Student: How does a binder grip a site where lysines and acidic residues lie among exposed aromatic rings? The target is a DUF4920 domain-containing protein from Flammeovirga, and the binder is a nanobody, each numbered sequentially along its chain.

Target: MKFIYLAFFSILLFFSCEQKPSQEMSYFGDTFEVENTIASTDLKSKLGQEETVNVQLEGEITGVCQKKGCWMTMPMGEGEKDVFVKFKDYKFFVPKDAAGKKAVIKGIAKKEVIDVATLKHYAEDAGKTEEEIAKIDAPEVKYTFMAEGVAIEN

Starting nanobody: QVQLQESGGGLVQAGGSLRLSCAASGRTDIIDATGWYRQAPGKERELVATIWITGILVYADSVRGRFTIARDNAKNTVYLQMNSLNPEDTAVYYCNALRIIPVLNEDIDYWGQGTQVTVSS

Here is the predicted structure of the unmutated complex.
Amino acid sequence: MKFIYLAFFSILLFFSCEQKPSQEMSYFGDTFEVENTIASTDLKSKLGQEETVNVQLEGEITGVCQKKGCWMTMPMGEGEKDVFVKFKDYKFFVPKDAAGKKAVIKGIAKKEVIDVATLKHYAEDAGKTEEEIAKIDAPEVKYTFMAEGVAIEN
Amino acid sequence: QVQLQESGGGLVQAGGSLRLSCAASGRTDIIDATGWYRQAPGKERELVATIWITGILVYADSVRGRFTIARDNAKNTVYLQMNSLNPEDTAVYYCNALRIIPVLNEDIDYWGQGTQVTVSS
Repeated sequence: MKFIYLAFFSILLFFSCEQKPSQEMSYFGDTFEVENTIASTDLKSKLGQEETVNVQLEGEITGVCQKKGCWMTMPMGEGEKDVFVKFKDYKFFVPKDAAGKKAVIKGIAKKEVIDVATLKHYAEDAGKTEEEIAKIDAPEVKYTFMAEGVAIEN
Repeated sequence: QVQLQESGGGLVQAGGSLRLSCAASGRTDIIDATGWYRQAPGKERELVATIWITGILVYADSVRGRFTIARDNAKNTVYLQMNSLNPEDTAVYYCNALRIIPVLNEDIDYWGQGTQVTVSS
């Protein structure tokens, strides 16, 4: 009886000591305290019916602009298009090789509804095929993020 | 949808100056940034300078303090003033216009045909 409780207590202490190593972060744009983050995959529910929210998002960088590092993406969840992250006033950029790294972004998220006609125009301008354009048949909710600062895990 | 025409390239002695021009036509209202790239023989194309629609200027470290980018909105023209040129600045210089399409998570580059800059020692 007592030995079982001691072993169980040791397991609980082991779980209580399971602390992540401190993370070295590289900052781009404004520096900030990483606090009160939500997963990027929770942005949709955090925003709810509001048009905008001021928040820190945490997640993996899924893409970076290969020309200038002037935008990046983070995941929104299964079946969702990634959130598009732009940088305040284009005053700073992220490394072009940052995709796959964990990051925290601080700023303002926004959603908007893009109608079919507008989506087709964007696709045409981007050089999509007639077949790809024809598949556009419903409005899309687009999430964007204006980042004041980005912290990227080393 | 966007056409870019470079001019002002040529041969110049080291320490000299050139001014490149990039005239834009077509859908110029969709452009988020205009700038200059260069490609030396056997090298990858590299960014030289960019002027954003917000007015923010970006320079490569190799040209900072020697090159100045400026925009004339009335003429839809972007200029690159190149001072204190050295032989390492020898390249084909390309005008670039960037359009960002957030809803697609994409961007589009429009390119000019290029203008040769040759800096002799």

Tutor: It has to cover the rings while leaving nearby charges with water or a suitable partner. Here every structure and ranking is computed, and no affinity is measured. Initially, the nanobody's CDR2 lies against target Tyr90 and Phe93, its framework meets Lys68, and CDR3 reaches from Trp71 and Phe84 to the helix bearing Tyr122 and Asp125.

Student: What does Ile56→Thr do in the binder's CDR2?

Tutor: It ranks better and becomes the current lead. Isoleucine only rests against target Lys91. Threonine keeps that contact, adds Tyr90 and hydrogen-bonds to the backbone of Asp89, as binder Thr54 now does too. A small hydroxyl-bearing side chain seems to suit this loop's exposed backbone.

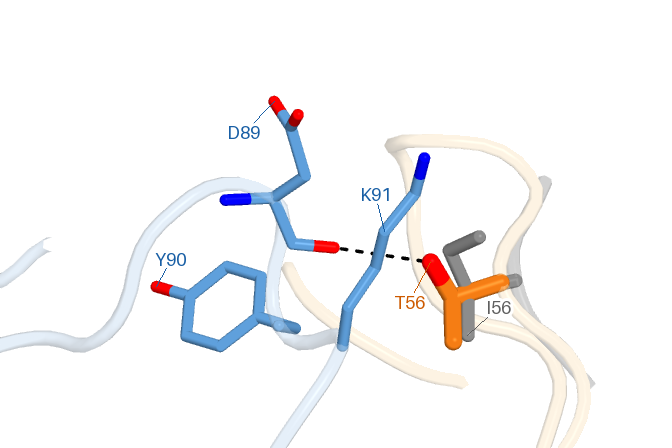
Ile56→Thr beside Asp89, Tyr90 and Lys91, with the old side chain gray, the new one orange and target residues blue. Only one of the repeated predictions is pictured each time, with dashes for its possible hydrogen bonds; the text follows the consensus of the predictions, so the two can differ.

Student: What about Thr50→Tyr + Asp107→Glu, in CDR2 and CDR3?

Tutor: This mutant ranks worse. Tyr50 lies against target Lys68, as threonine does. Glu107 still touches target Lys67 but loses aspartate's salt bridge to it and hydrogen bond to Trp71. The extra methylene may misplace the carboxylate, though the tyrosine could also contribute.

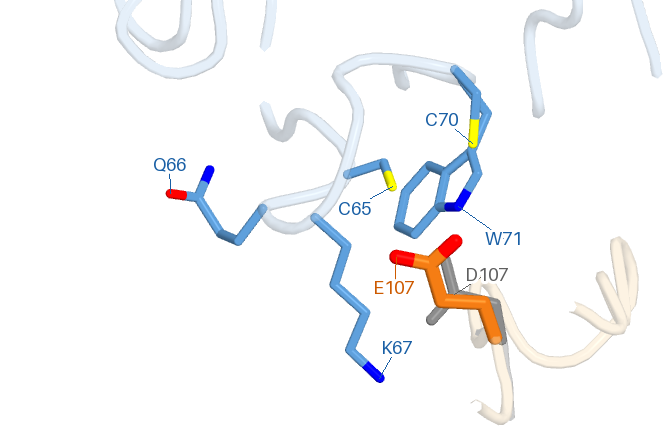
Asp107→Glu near target Lys67, Cys70 and Trp71.

Student: And Trp52→Leu + Val103→Gln?

Tutor: The pair ranks far worse, with no reliable binding arrangement predicted. In the current lead, Trp52 covers target Lys68, Cys70, Tyr90 and Phe93, while Val103 in CDR3 nestles against Ile114, Leu119 and Tyr122. Shrinking one and making the other polar plausibly weakens both patches, but their effects cannot be separated.

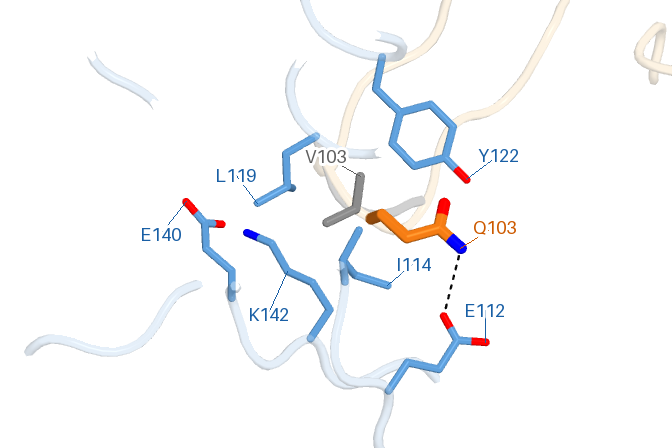
Val103→Gln with target Ile114, Leu119, Tyr122 and Lys142.

Student: How does Thr56→Gly + Pro102→Phe fare?

Tutor: Worse than the current lead. Glycine gives up the hydrogen bond to target Asp89 and the packing on Tyr90 and Lys91. Phe102 keeps proline's contact with target Phe84 and reaches Glu112, Ile114 and Thr144, but loses the backbone hydrogen bond to Lys142. Proline's rigidity may also help shape CDR3.

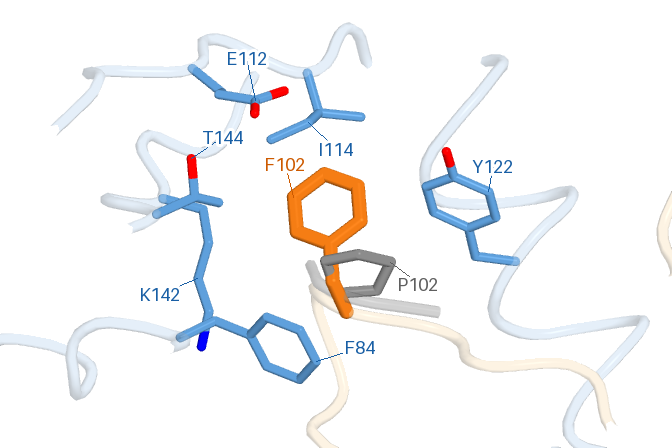
Pro102→Phe among target Phe84, Ile114, Lys142 and Thr144.

Student: What happens with Thr50→Asn + Asn96→Pro?

Tutor: The ranking is worse. Asn50 only grazes target Lys68, where threonine packs, and Pro96 loses even asparagine's faint contact with it. Binder Asp109 also loses its salt bridge to target Lys67. Proline might distort the base of CDR3.

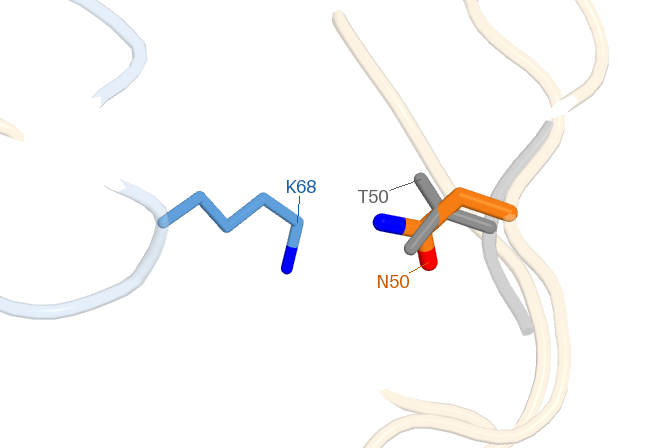
Thr50→Asn beside target Lys68.

Student: And Val103→Arg alone?

Tutor: It ranks far worse. Arginine still touches target Ile114, Leu119 and Tyr122 and even forms a salt bridge with Glu140. However, it brings positive charge close to Lys81, and valine's backbone hydrogen bond to that residue disappears, along with its Lys142 contact. Repulsion and bulk probably outweigh the new ion pair.

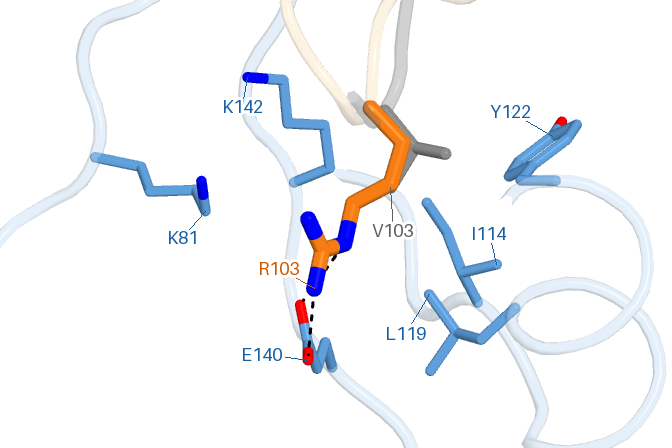
Val103→Arg amid target Lys81, Leu119, Tyr122 and Glu140.

Student: What of Ile101→Val + Ile108→Tyr, both in CDR3?

Tutor: They rank about the same, so the current lead stays. Val101 keeps isoleucine's contact with target Tyr122, and Tyr108 holds Ala126 while letting go of Asp125. This helix surface appears to tolerate some variation in side-chain size.

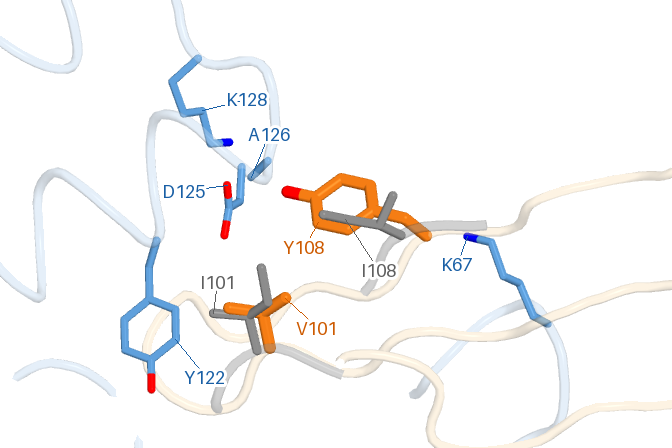
Ile101→Val + Ile108→Tyr near target Tyr122, Asp125 and Ala126.

Student: Where does Trp52→Phe + Thr56→Gln land?

Tutor: Roughly level with the current lead, and it is not kept. Phenylalanine reaches the same target residues as tryptophan, suggesting that a smaller ring can serve. Gln56 retains target Tyr90 but loses Lys91 and the hydrogen bond to Asp89, so that bond seems dispensable in this combination.

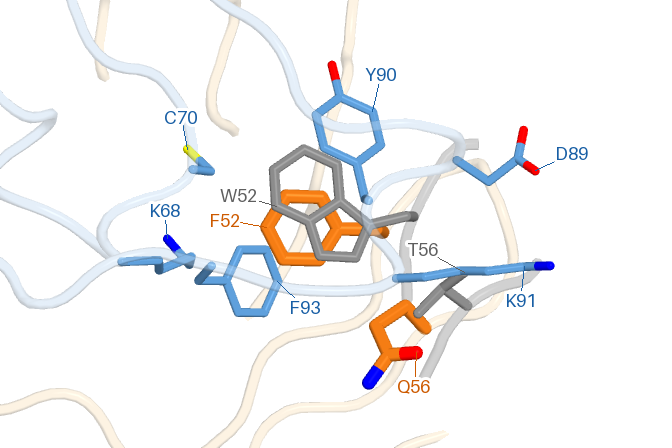
Trp52→Phe + Thr56→Gln near target Lys68, Asp89, Tyr90 and Phe93.

Student: And Trp52→Phe + Asp107→Glu?

Tutor: That combination ranks worse. Here Phe52 holds target Tyr90 and Phe93 but slips off Lys68 and Cys70. Glu107 keeps the Trp71 hydrogen bond and touches Cys65, yet loses Lys67. Both mutants carrying Glu107 lack that salt bridge, which casts suspicion on glutamate without isolating it.

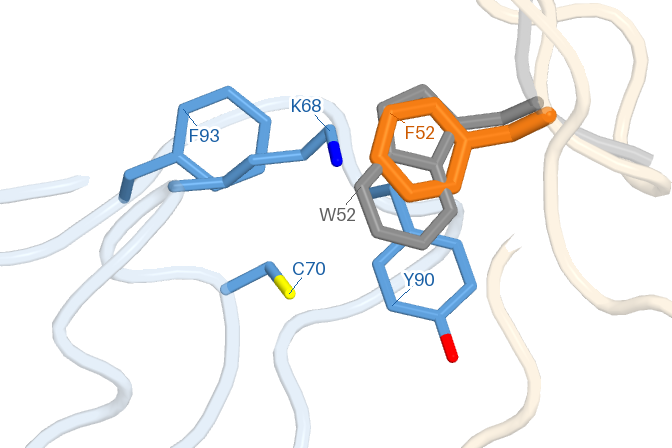
Trp52→Phe with target Lys68, Cys70, Tyr90 and Phe93.

Student: What does Asn96→Asp + Leu104→Phe do in CDR3?

Tutor: It ranks better, and both mutations enter the current lead. Asp96 turns a glancing contact with target Lys68 into a salt bridge. Phe104 extends leucine's packing on target Tyr122 to Ala123 and Lys128. Charge pairing, broader coverage of the helix or both could explain the gain, which comes despite binder Asp109 losing its salt bridge to Lys67.

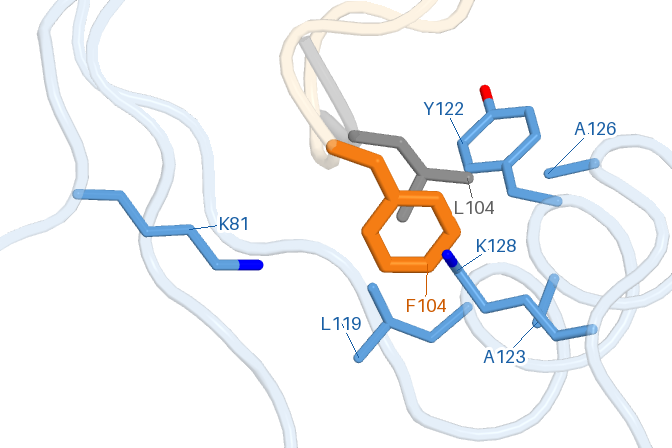
Leu104→Phe against target Tyr122, Ala123 and Lys128.

Student: How about Arg27→Pro + Trp52→Ile, in CDR1 and CDR2?

Tutor: This one ranks far worse. Proline removes arginine's salt bridge to target Asp125. Ile52 touches Tyr90 and Phe93 but not Lys68 or Cys70. Both mutants with an aliphatic residue at binder position 52 fall sharply, hinting that a ring matters, although each carries another mutation.

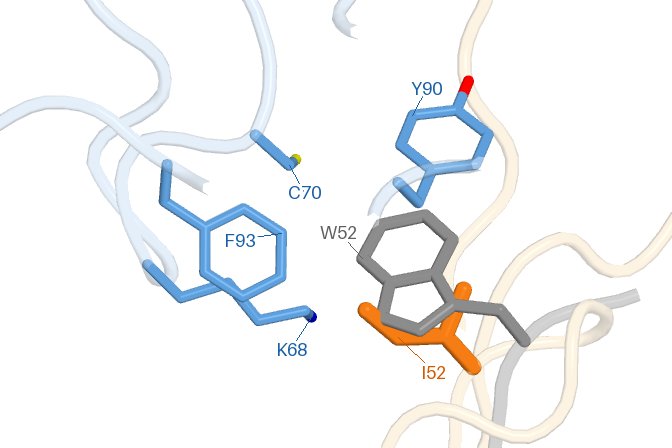
Trp52→Ile beside target Lys68, Cys70, Tyr90 and Phe93.

Student: And Trp52→Phe + Glu106→Gly?

Tutor: The ranking is essentially unchanged, so neither is adopted. Phenylalanine again covers tryptophan's patch. Gly106 gives up the salt bridge to target Lys128 and merely brushes Trp71 and Phe84. That ion pair may be worth little, as is common where water competes for the charges.

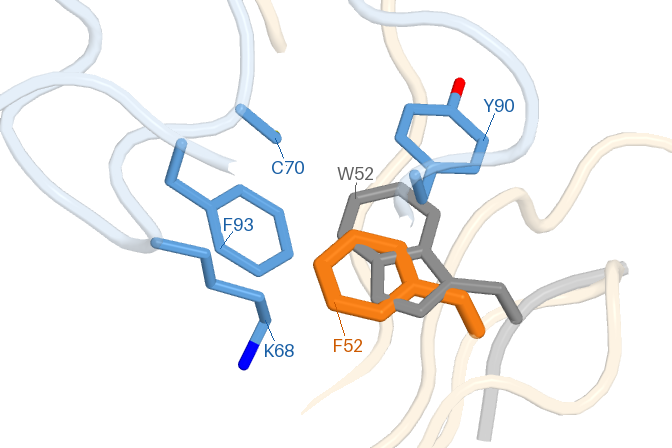
Trp52→Phe near target Lys68, Cys70, Tyr90 and Phe93.

Student: What about Asp109→Asn in CDR3?

Tutor: It ranks about the same and is left behind. Both side chains rest against target Lys67. Aspartate makes no salt bridge there in the current lead, which may be why removing its charge matters so little.

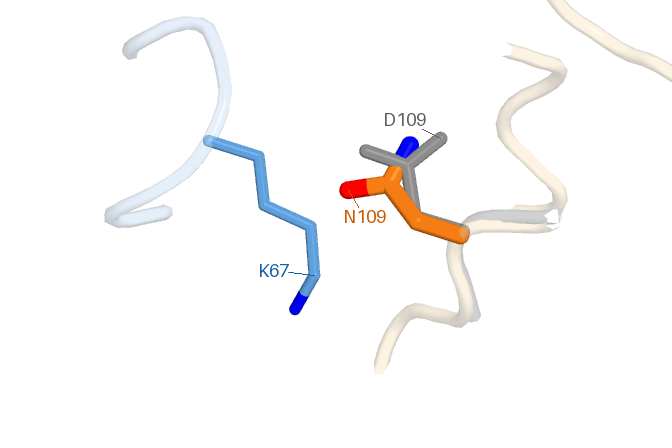
Asp109→Asn next to target Lys67.

Student: How does Arg27→Lys + Leu98→Ala compare?

Tutor: It ranks worse. Lys27 preserves the salt bridge to target Asp125. In CDR3, however, Ala98 hardly reaches target Lys68, whereas leucine lies against both Lys67 and Lys68. Binder Asp107 loses its salt bridge, though Asp109 pairs with both lysines. Lysine's hydrocarbon stem is a packing surface, and uncovering it is a plausible cost.

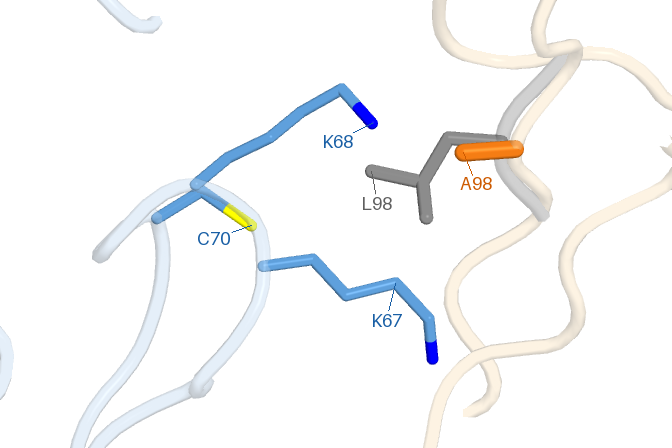
Leu98→Ala near target Lys67, Lys68 and Cys70.

Student: And Thr50→Ser + Thr56→Asn?

Tutor: The mutant ranks worse. Serine, lacking threonine's methyl group, scarcely meets target Lys68. Asn56 hydrogen-bonds to the backbone of target Tyr90 instead of Asp89. Binder Tyr37 also loses its hydrogen bonds to Lys67 and Lys68, so disturbance around those lysines may contribute.

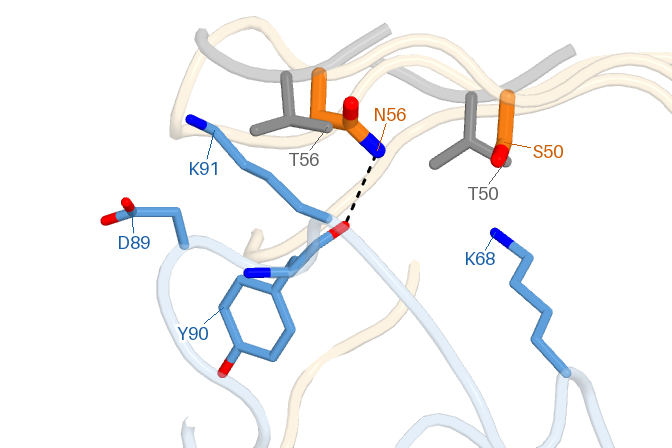
Thr50→Ser + Thr56→Asn with target Lys68, Asp89, Tyr90 and Lys91.

Student: What comes of Ala33→Tyr + Arg99→Met, in CDR1 and CDR3?

Tutor: A worse ranking. Tyr33 packs against target Lys68, which alanine only skims, but binder Thr50 and Leu98 lose their contacts with it, perhaps through crowding. Met99 still touches target Asp125 but cannot make arginine's salt bridge. Either mutation could be responsible.

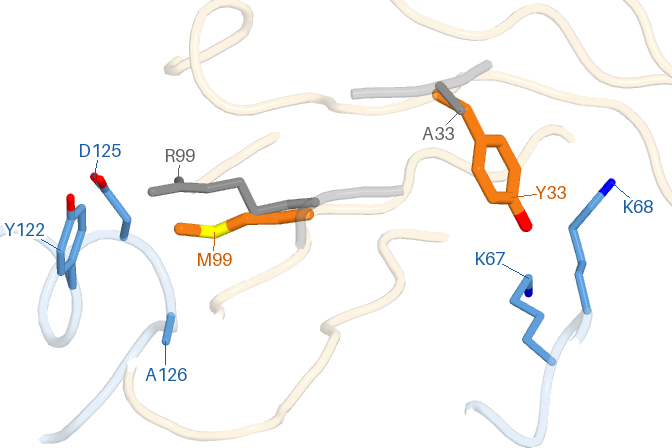
Ala33→Tyr + Arg99→Met near target Lys68 and Asp125.

Student: And Asp96→Tyr + Phe104→Trp?

Tutor: Together they rank worse. Trp104 keeps phenylalanine's contacts, adds target Leu119 and Ile136, and hydrogen-bonds to Glu140. Tyr96, however, forfeits the salt bridge to target Lys68, and binder Tyr37 and Trp52 lose their hold on that lysine. Those losses may outweigh the wider footprint, so tryptophan's own effect remains unknown.

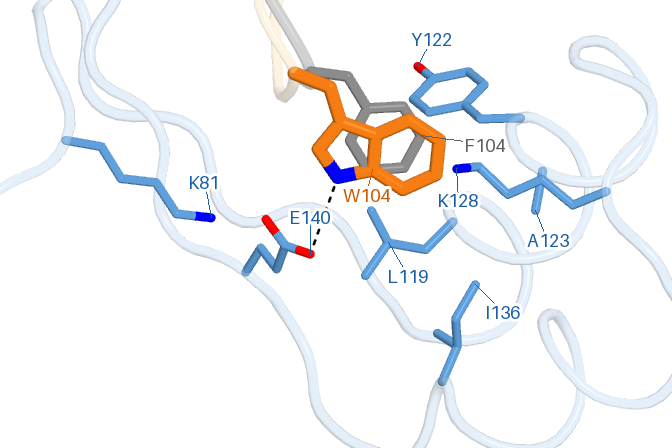
Phe104→Trp among target Leu119, Tyr122, Ile136 and Glu140.

Student: What does Ile53→Asn + Leu98→Phe do, in CDR2 and CDR3?

Tutor: It ranks better and becomes the current lead. Ile53 has no lasting target contact, and asparagine only brushes Tyr90. Phe98 keeps leucine's contacts with target Lys67 and Lys68 and adds Cys70, while binder Asp109 regains its salt bridge to Lys67. Fuller packing by the ring is an appealing explanation, but replacing a possibly exposed isoleucine could also help.

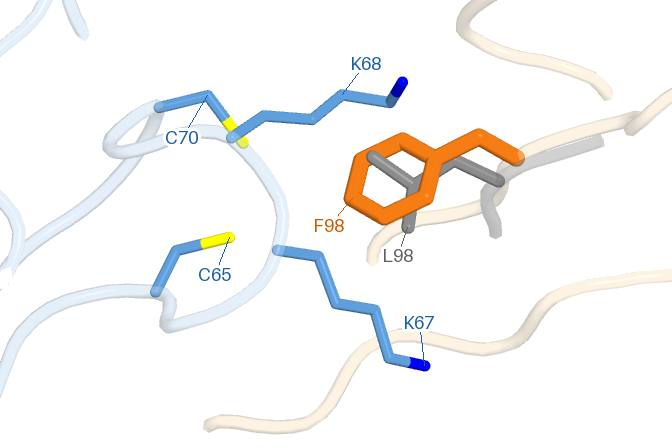
Leu98→Phe against target Lys67, Lys68 and Cys70.

Student: Which design is best overall?

Tutor: That one, carrying Ile53→Asn + Ile56→Thr + Asn96→Asp + Leu98→Phe + Leu104→Phe. It ranks far better than the start, and its interface is confidently predicted.

Final nanobody: QVQLQESGGGLVQAGGSLRLSCAASGRTDIIDATGWYRQAPGKERELVATIWNTGTLVYADSVRGRFTIARDNAKNTVYLQMNSLNPEDTAVYYCDAFRIIPVFNEDIDYWGQGTQVTVSS

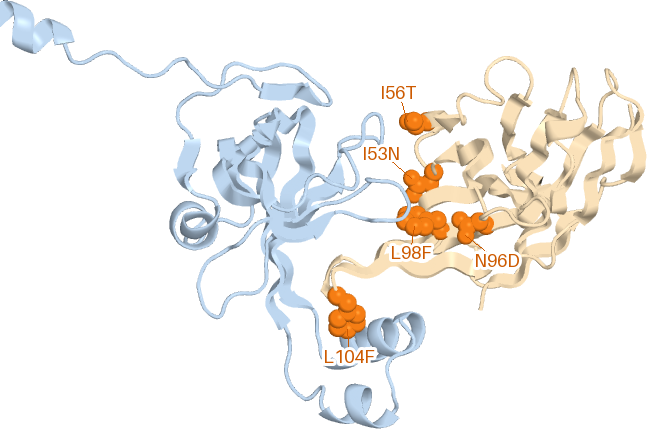
The whole final complex, with the target pale blue, the binder pale orange and side chains that differ from the start as orange spheres.

Student: So what does this target want from a binder?

Tutor: The predictions favor broad nonpolar packing edged with well-placed polar groups. Target Tyr90 and Phe93 suit an aromatic at binder position 52, with Thr56 nearby bonding to the Asp89 backbone, the only gain traced to a single mutation. Binder Ile100 and Pro102 cover the Trp71 and Phe84 region, while compact, nonpolar Val103 and aromatic Phe104 meet the Tyr122 helix.

Around target Lys67 and Lys68, the favored set is binder Phe98 for packing, Tyr37 and Thr50 for hydrogen bonds, and short, acidic Asp107. Asp96 arrives with a gain, though its salt bridge is not evident in the final model. Target Asp125 pairs with binder Arg27 and Arg99. The charges at binder positions 106 and 109 look less important.

The clearest thing to avoid is arginine at 103, close to target Lys81. Paired mutations also argue, less firmly, against aliphatic residues at 52, glutamate at 107, alanine at 98 and replacing Thr50. A new contact or salt bridge alone is no assurance of stronger predicted binding.